Student: The target is a bacterial NTF2 enzyme family protein. Its site combines a hydrophobic pocket, a rim bearing histidines and an exposed strand edge, so a binder must bury nonpolar surface while satisfying polar groups. How can an 80-residue minibinder do both?

The target sequence: MQAMHDLDAEDVEWINVVGHHWRGKATVYKGHVAIHKGMFATTSASVDTVMIRSIAPDVAVAVATLHFGASLDPRYPWVAAAKTRASFTMVKREGVWKIVHFQNTVIDPKAENDDVPAYDATGFPPPRDR

The starting binder: MKRKDMTPDEKGIYVLSKILGKPPKKGVSMSAYRVGNKIVGELRGIVPKNDDGSDVRVIIEVVKDTEAEAKKQLLEILNA

The predicted pose of the binder on its target:
Amino acid sequence: MQAMHDLDAEDVEWINVVGHHWRGKATVYKGHVAIHKGMFATTSASVDTVMIRSIAPDVAVAVATLHFGASLDPRYPWVAAAKTRASFTMVKREGVWKIVHFQNTVIDPKAENDDVPAYDATGFPPPRDR
Amino acid sequence: MKRKDMTPDEKGIYVLSKILGKPPKKGVSMSAYRVGNKIVGELRGIVPKNDDGSDVRVIIEVVKDTEAEAKKQLLEILNA
Repeated sequence: MQAMHDLDAEDVEWINVVGHHWRGKATVYKGHVAIHKGMFATTSASVDTVMIRSIAPDVAVAVATLHFGASLDPRYPWVAAAKTRASFTMVKREGVWKIVHFQNTVIDPKAENDDVPAYDATGFPPPRDR
Repeated sequence: MKRKDMTPDEKGIYVLSKILGKPPKKGVSMSAYRVGNKIVGELRGIVPKNDDGSDVRVIIEVVKDTEAEAKKQLLEILNA
């Protein structure tokens, strides 16, 4: 069990929900420390779903659907109680899966119930048509 | 307030790390379907709850030439 395993690659690229672009594991760590004092100074964050796709023996993409409580940072009111979808690109290096790219996107509540394909009751997109 | 409280991004990493280290064992089902000349195999399940008591629902997909290969890969993942 690797509960405290650090998945970030040394050369990771990270784009957070408000568009900060952090490059390299050390910078991503410093960015997260700063965010804990501001934008995401909240008492809760939850993961609802994770979909992992193996696209090559050593390459996978994961998509997580997340939601979290109110943000205390008034500069970003649209992030309060937001639902988001985050994409992780992972590569297997020396037998270990590492995140090499991350991007998070706020789910617009107006669009969530608007168009097809509708997500199923468990929060996953429908199967591909072809 | 705990200094270890996670941002949504960090929570996603944490949950992902648990899945990669220990495949889902609750609510497990497998299915497969064709897309073009490939088979998409899916392993569905549930992993340990979030801090608020809710479950994380998971799909793991593989893409193979045949249903047999897709099921074989998903079984290897399940039994890892």

Tutor: It lays its first helix in the pocket and pairs its third strand with that edge. All structures and binding outcomes here are computed, not measured.

Student: Is binder Val62 to Leu likely to gain or lose affinity?

Tutor: Likely neither; predicted affinity holds. Either side chain on the third strand only grazes target Ser54. The parent sequence, our best so far, stays.

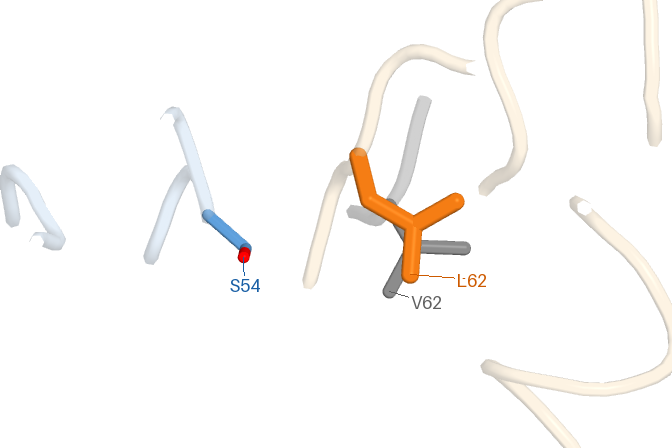
Val62 to Leu beside target Ser54, with the old side chain gray, the new one orange and target residues blue. Dashes in these pictures mark polar contacts in a single prediction; the text follows the consensus of the predictions, so the two can differ.

Student: Following Gly12 to Ala, how does the binder compare with the parent sequence?

Tutor: It is predicted to bind better. In the helix, glycine hardly reaches target Val47, Leu66 and Phe88, whereas alanine rests against the latter two. Its methyl probably fills a hydrophobic gap and may steady the helix. Ala12 is carried forward.

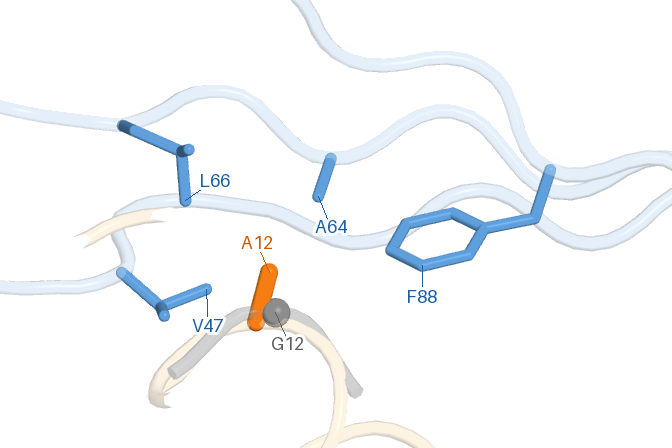
Gly12 to Ala among target Val47, Ala64, Leu66 and Phe88.

Student: Would Glu61 to Ser disrupt binding?

Tutor: Yes, modelled binding weakens. Serine keeps the strand's backbone hydrogen bonds to target Ile52 and Ser54, but loses contact with target Arg53 and the salt bridge to Arg128. That suggests the side chain matters too. Glu61 stays.

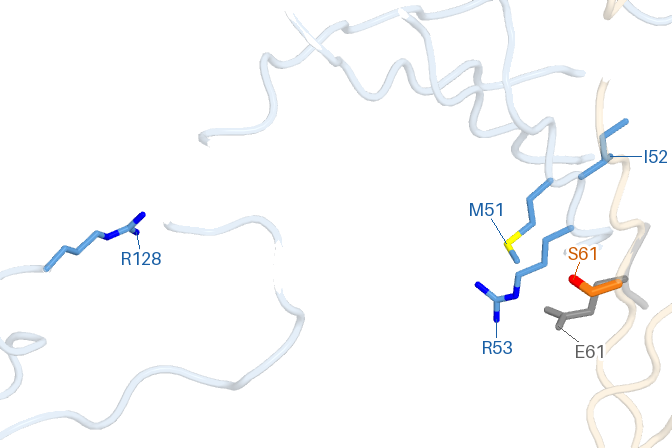
Glu61 to Ser near target Ile52, Arg53 and Arg128.

Student: Would you label Val62 to Ala a gain, a loss or neutral?

Tutor: A predicted loss, so valine remains. Both residues merely brush target Ser54, and the contacts don't explain the decline.

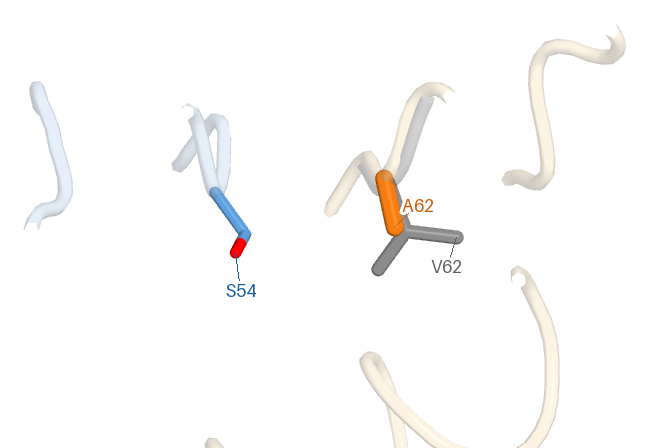
Val62 to Ala beside target Ser54.

Student: What do Met1 to Trp, Asp9 to Glu, Arg34 to Tyr and Val56 to Trp together do to affinity?

Tutor: They lower predicted affinity sharply. In the helix, Glu9 keeps a hydrogen bond to target Asn104 but leaves Trp14 for Asn16 and the Val17 backbone. Binder Trp56 loses valine's packing against target Val47 and Thr49. Binder Trp1 reaches target His36, while binder Tyr34 finds no lasting partner. No single substitution can be blamed, and none is kept.

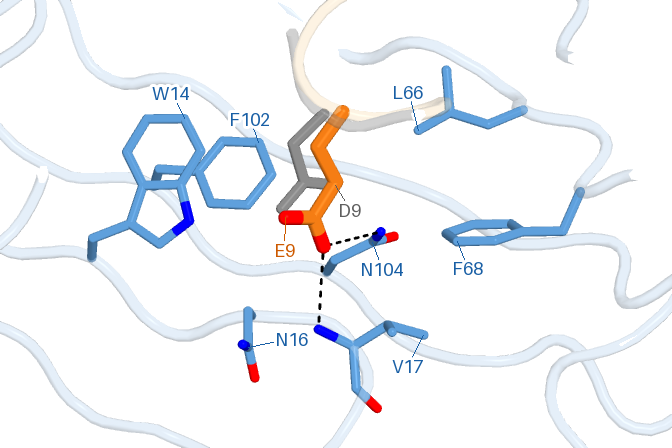
Asp9 to Glu among target Trp14, Asn16, Val17, Phe102 and Asn104.

Student: Can you tell me how binding shifts, if at all, with Ile13 to Ala?

Tutor: It shifts upward in the prediction. This helix isoleucine touches target Met4, Leu7, Trp14, Phe88 and Ile99; alanine retains only Met4 and Phe88. Perhaps the larger residue crowds the pocket, so fewer contacts mean a better fit. Ala13 joins the parent sequence.

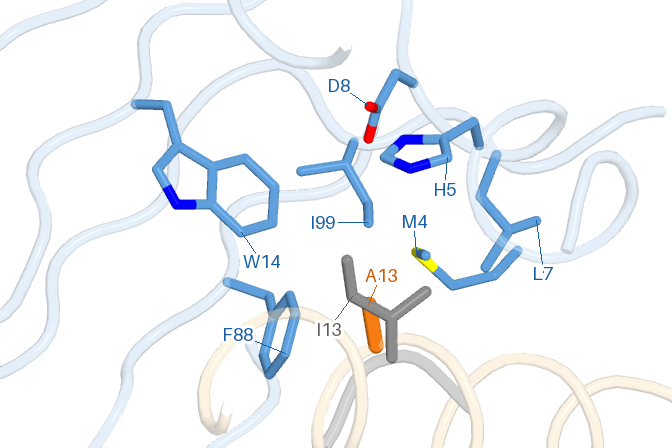
Ile13 to Ala among target Met4, Leu7, Trp14, Phe88 and Ile99.

Student: Is Val56 to Thr likely to gain or lose affinity?

Tutor: Affinity is expected to hold. Similarly shaped, threonine preserves the strand's packing against target Val47 and Thr49. It adds a hydrogen bond to the Val47 backbone, which may only repay the cost of taking its hydroxyl out of water. The parent sequence stands.

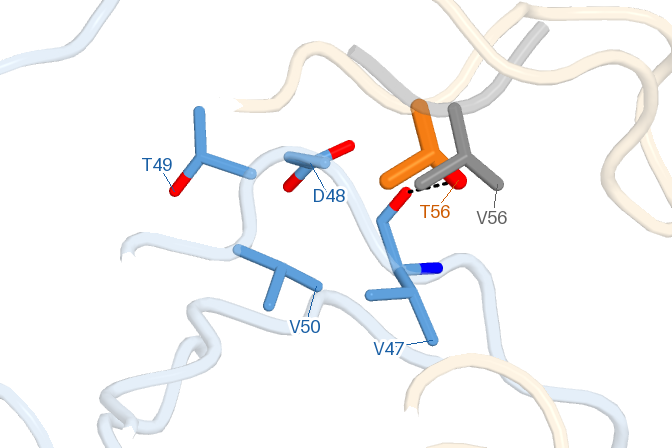
Val56 to Thr along target Val47, Asp48, Thr49 and Val50.

Student: After Lys11 to Leu, how does the design compare?

Tutor: It is predicted to bind far worse. Leucine lies against target Ala45, Ser46 and Val47 but cannot supply lysine's hydrogen bond to the Ala45 backbone. Its helix neighbour Glu10 also loses target His5. Extra nonpolar contact apparently cannot replace these polar links, so the substitution is dropped.

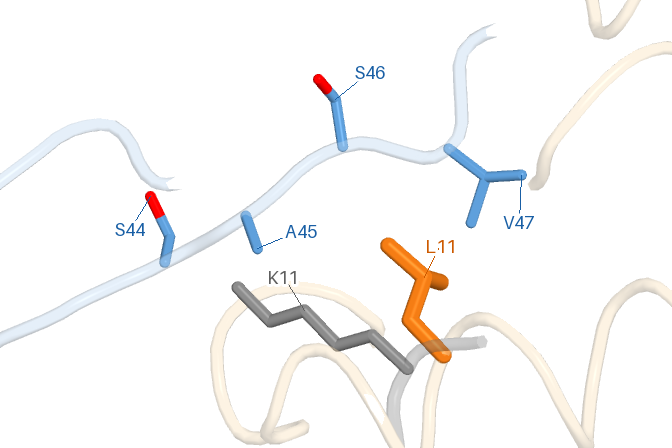
Lys11 to Leu beside target Ala45, Ser46 and Val47.

Student: Would Pro8 to Leu disrupt binding?

Tutor: Yes, computed binding declines. Leucine keeps target Phe68 but trades Ala45 for Leu66 and Thr84, and binder Glu10 again loses target His5. Compact proline may seat the start of the helix better, and it stays.

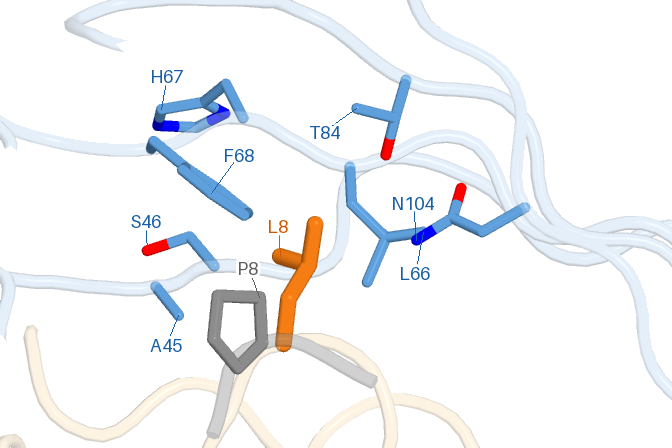
Pro8 to Leu among target Ala45, Leu66, Phe68 and Thr84.

Student: Gain, loss or neutral for Met1 to Ile, Ala13 to Ser, Leu16 to Phe and Tyr33 to Phe together?

Tutor: A large predicted loss. In the helix, Ser13 loosens alanine's contacts with target Met4 and Phe88, and binder Phe16 keeps target Ile52, Ala62 and Met90 but loses Phe88. Binder Ile1 moves from target Met1 to Gln2 and His36; binder Phe33 just grazes target Arg128. Added polarity or bulk may suit the pocket poorly, but the effects cannot be separated. None is retained.

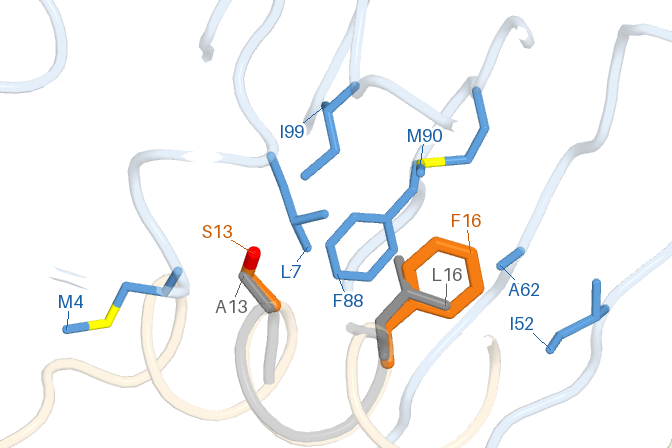
Leu16 to Phe and Ala13 to Ser among target Met4, Ile52, Ala62, Phe88 and Met90.

Student: What do Lys11 to Arg, Tyr33 to Arg, Val56 to Thr and Ile59 to Met do to affinity?

Tutor: They raise predicted affinity. Binder Arg11 preserves the hydrogen bond to target Ala45. On the first strand, where tyrosine had no stable contact, Arg33 meets target Pro127 and bonds to the Arg128 backbone. Binder Met59 keeps its strand pairing and contact with target Met51, adding Phe124. Binder Thr56 again bonds to target Val47, though alone it is neutral. Credit belongs to the combination, and all four enter the parent sequence.

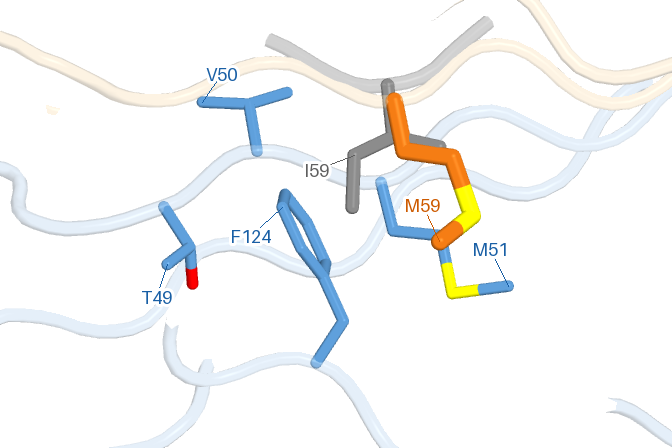
Ile59 to Met near target Val50, Met51 and Phe124.

Student: How does binding shift, if at all, with Glu61 to Tyr?

Tutor: Downward, by prediction. Tyrosine keeps the backbone pairing and lies against target Ile52 and Arg53, but forfeits the Arg128 salt bridge. Aromatic packing seems a poor replacement for charge, so glutamate remains.

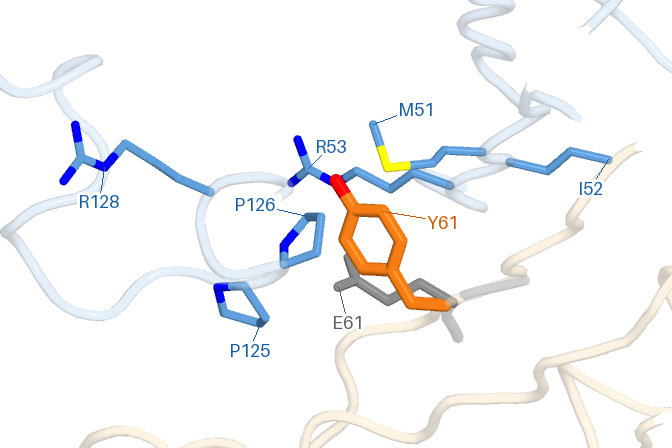
Glu61 to Tyr near target Ile52, Arg53 and Arg128.

Student: Is Ser17 to Asn likely to gain or lose affinity?

Tutor: Likely neither; computed affinity is about the same. Both helix residues touch target Leu7, and the parent sequence keeps serine.

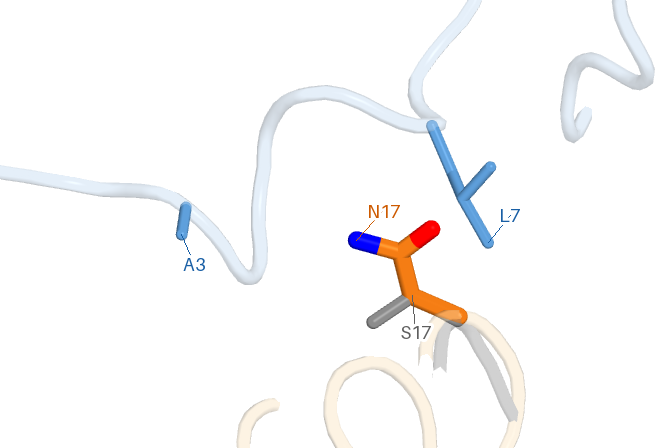
Ser17 to Asn beside target Ala3 and Leu7.

Student: Following Glu61 to Gln, how does the binder compare?

Tutor: It is predicted to bind worse. Glutamine contacts target Met51, Arg53 and Phe124 but loses the Arg128 salt bridge and the backbone bond to Ser54. Since it is nearly glutamate's size, this strengthens the case for charge. Glu61 stays.

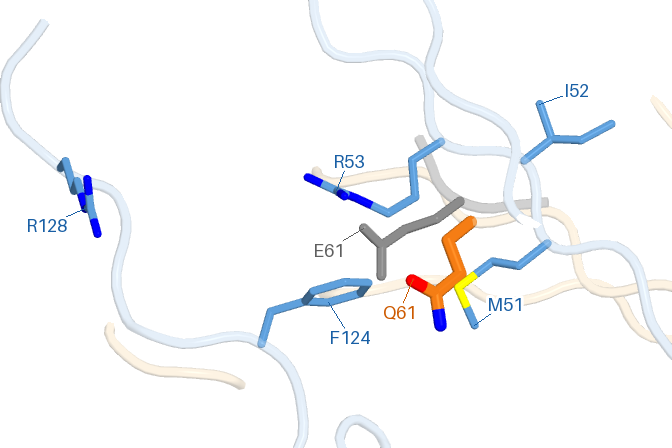
Glu61 to Gln near target Met51, Arg53, Phe124 and Arg128.

Student: Would combining Glu10 to Tyr, Val15 to Ile, Ile19 to Thr and Glu61 to Thr disrupt binding?

Tutor: Yes, predicted binding falls, and the binder shifts position. Its Tyr10 keeps glutamate's partners and adds target Asp8, Trp14 and Ile99. Binder Ile15 still meets target Val47, while binder Thr19 moves from target Val50 to Ile52. Binder Thr61 loses the salt bridge and the bond to target Ser54. That fits the earlier losses at this position, though any of the four could contribute. All are discarded.

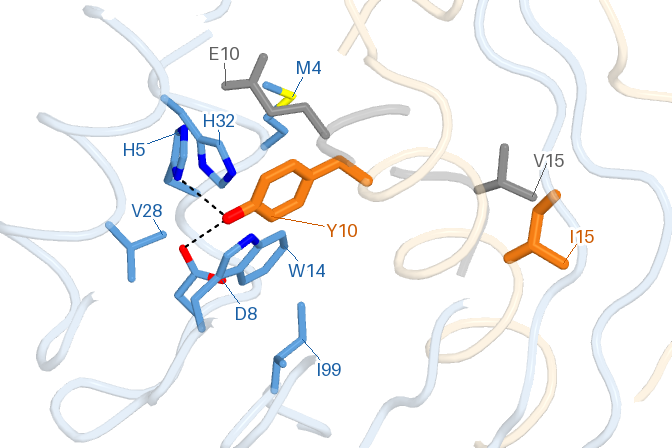
Glu10 to Tyr and Val15 to Ile, with target His5, Asp8, Trp14, His32 and Ile99.

Student: Is Glu10 to Asp a gain, a loss or neutral?

Tutor: A large predicted loss. Aspartate still touches target Met4, His5 and His32, keeps the His5 hydrogen bond and adds one to His32, so the contacts don't explain it. Possibly the shorter side chain strains the helix's placement. Glu10 remains.

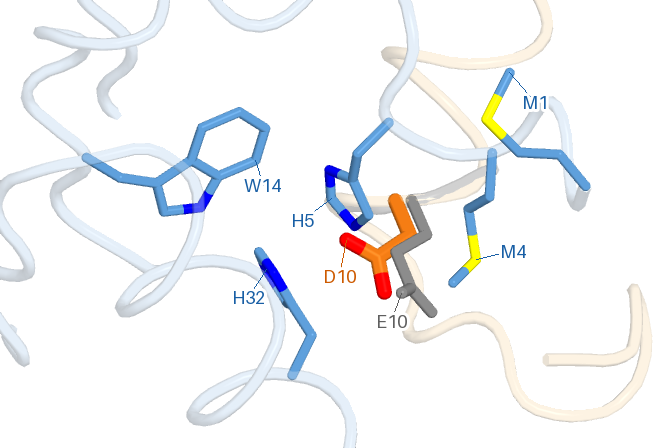
Glu10 to Asp among target Met4, His5 and His32.

Student: Which design is best overall?

Tutor: The one carrying Lys11 to Arg, Gly12 to Ala, Ile13 to Ala, Tyr33 to Arg, Val56 to Thr and Ile59 to Met. It is predicted to bind far better than the start, with a confidently modelled interface.

Its sequence: MKRKDMTPDERAAYVLSKILGKPPKKGVSMSARRVGNKIVGELRGIVPKNDDGSDTRVMIEVVKDTEAEAKKQLLEILNA

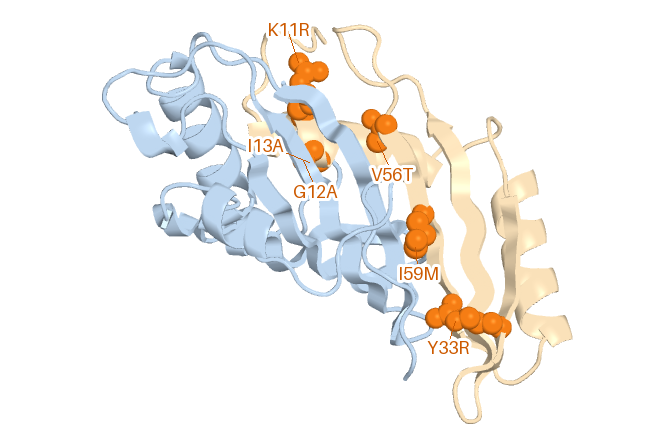
The final complex, with the target pale blue, the binder pale orange and side chains differing from the start as orange spheres.

Student: What does this target want from a binder?

Tutor: In the binder's helix, the predictions favor small nonpolar residues at 12 and 13, facing target Phe88, and proline at 8. They favor glutamate at 10 by the target's histidines and a long hydrogen-bond donor, lysine or arginine, at 11. Binder Asp9 and Leu16 also sit in the pocket, though they are varied only in combinations.

Along the third strand, they favor backbone pairing through binder 57, 59 and 61, valine or threonine at 56, and glutamate at 61 facing target Arg128. Binder Arg33 and Met59 are supported as part of a group.

They argue against leucine at binder 8 or 11, a shortened acid at 10, an uncharged residue at 61 and alanine at 62. At this site, predicted binding seems to depend more on fit and polar partners than on added contact.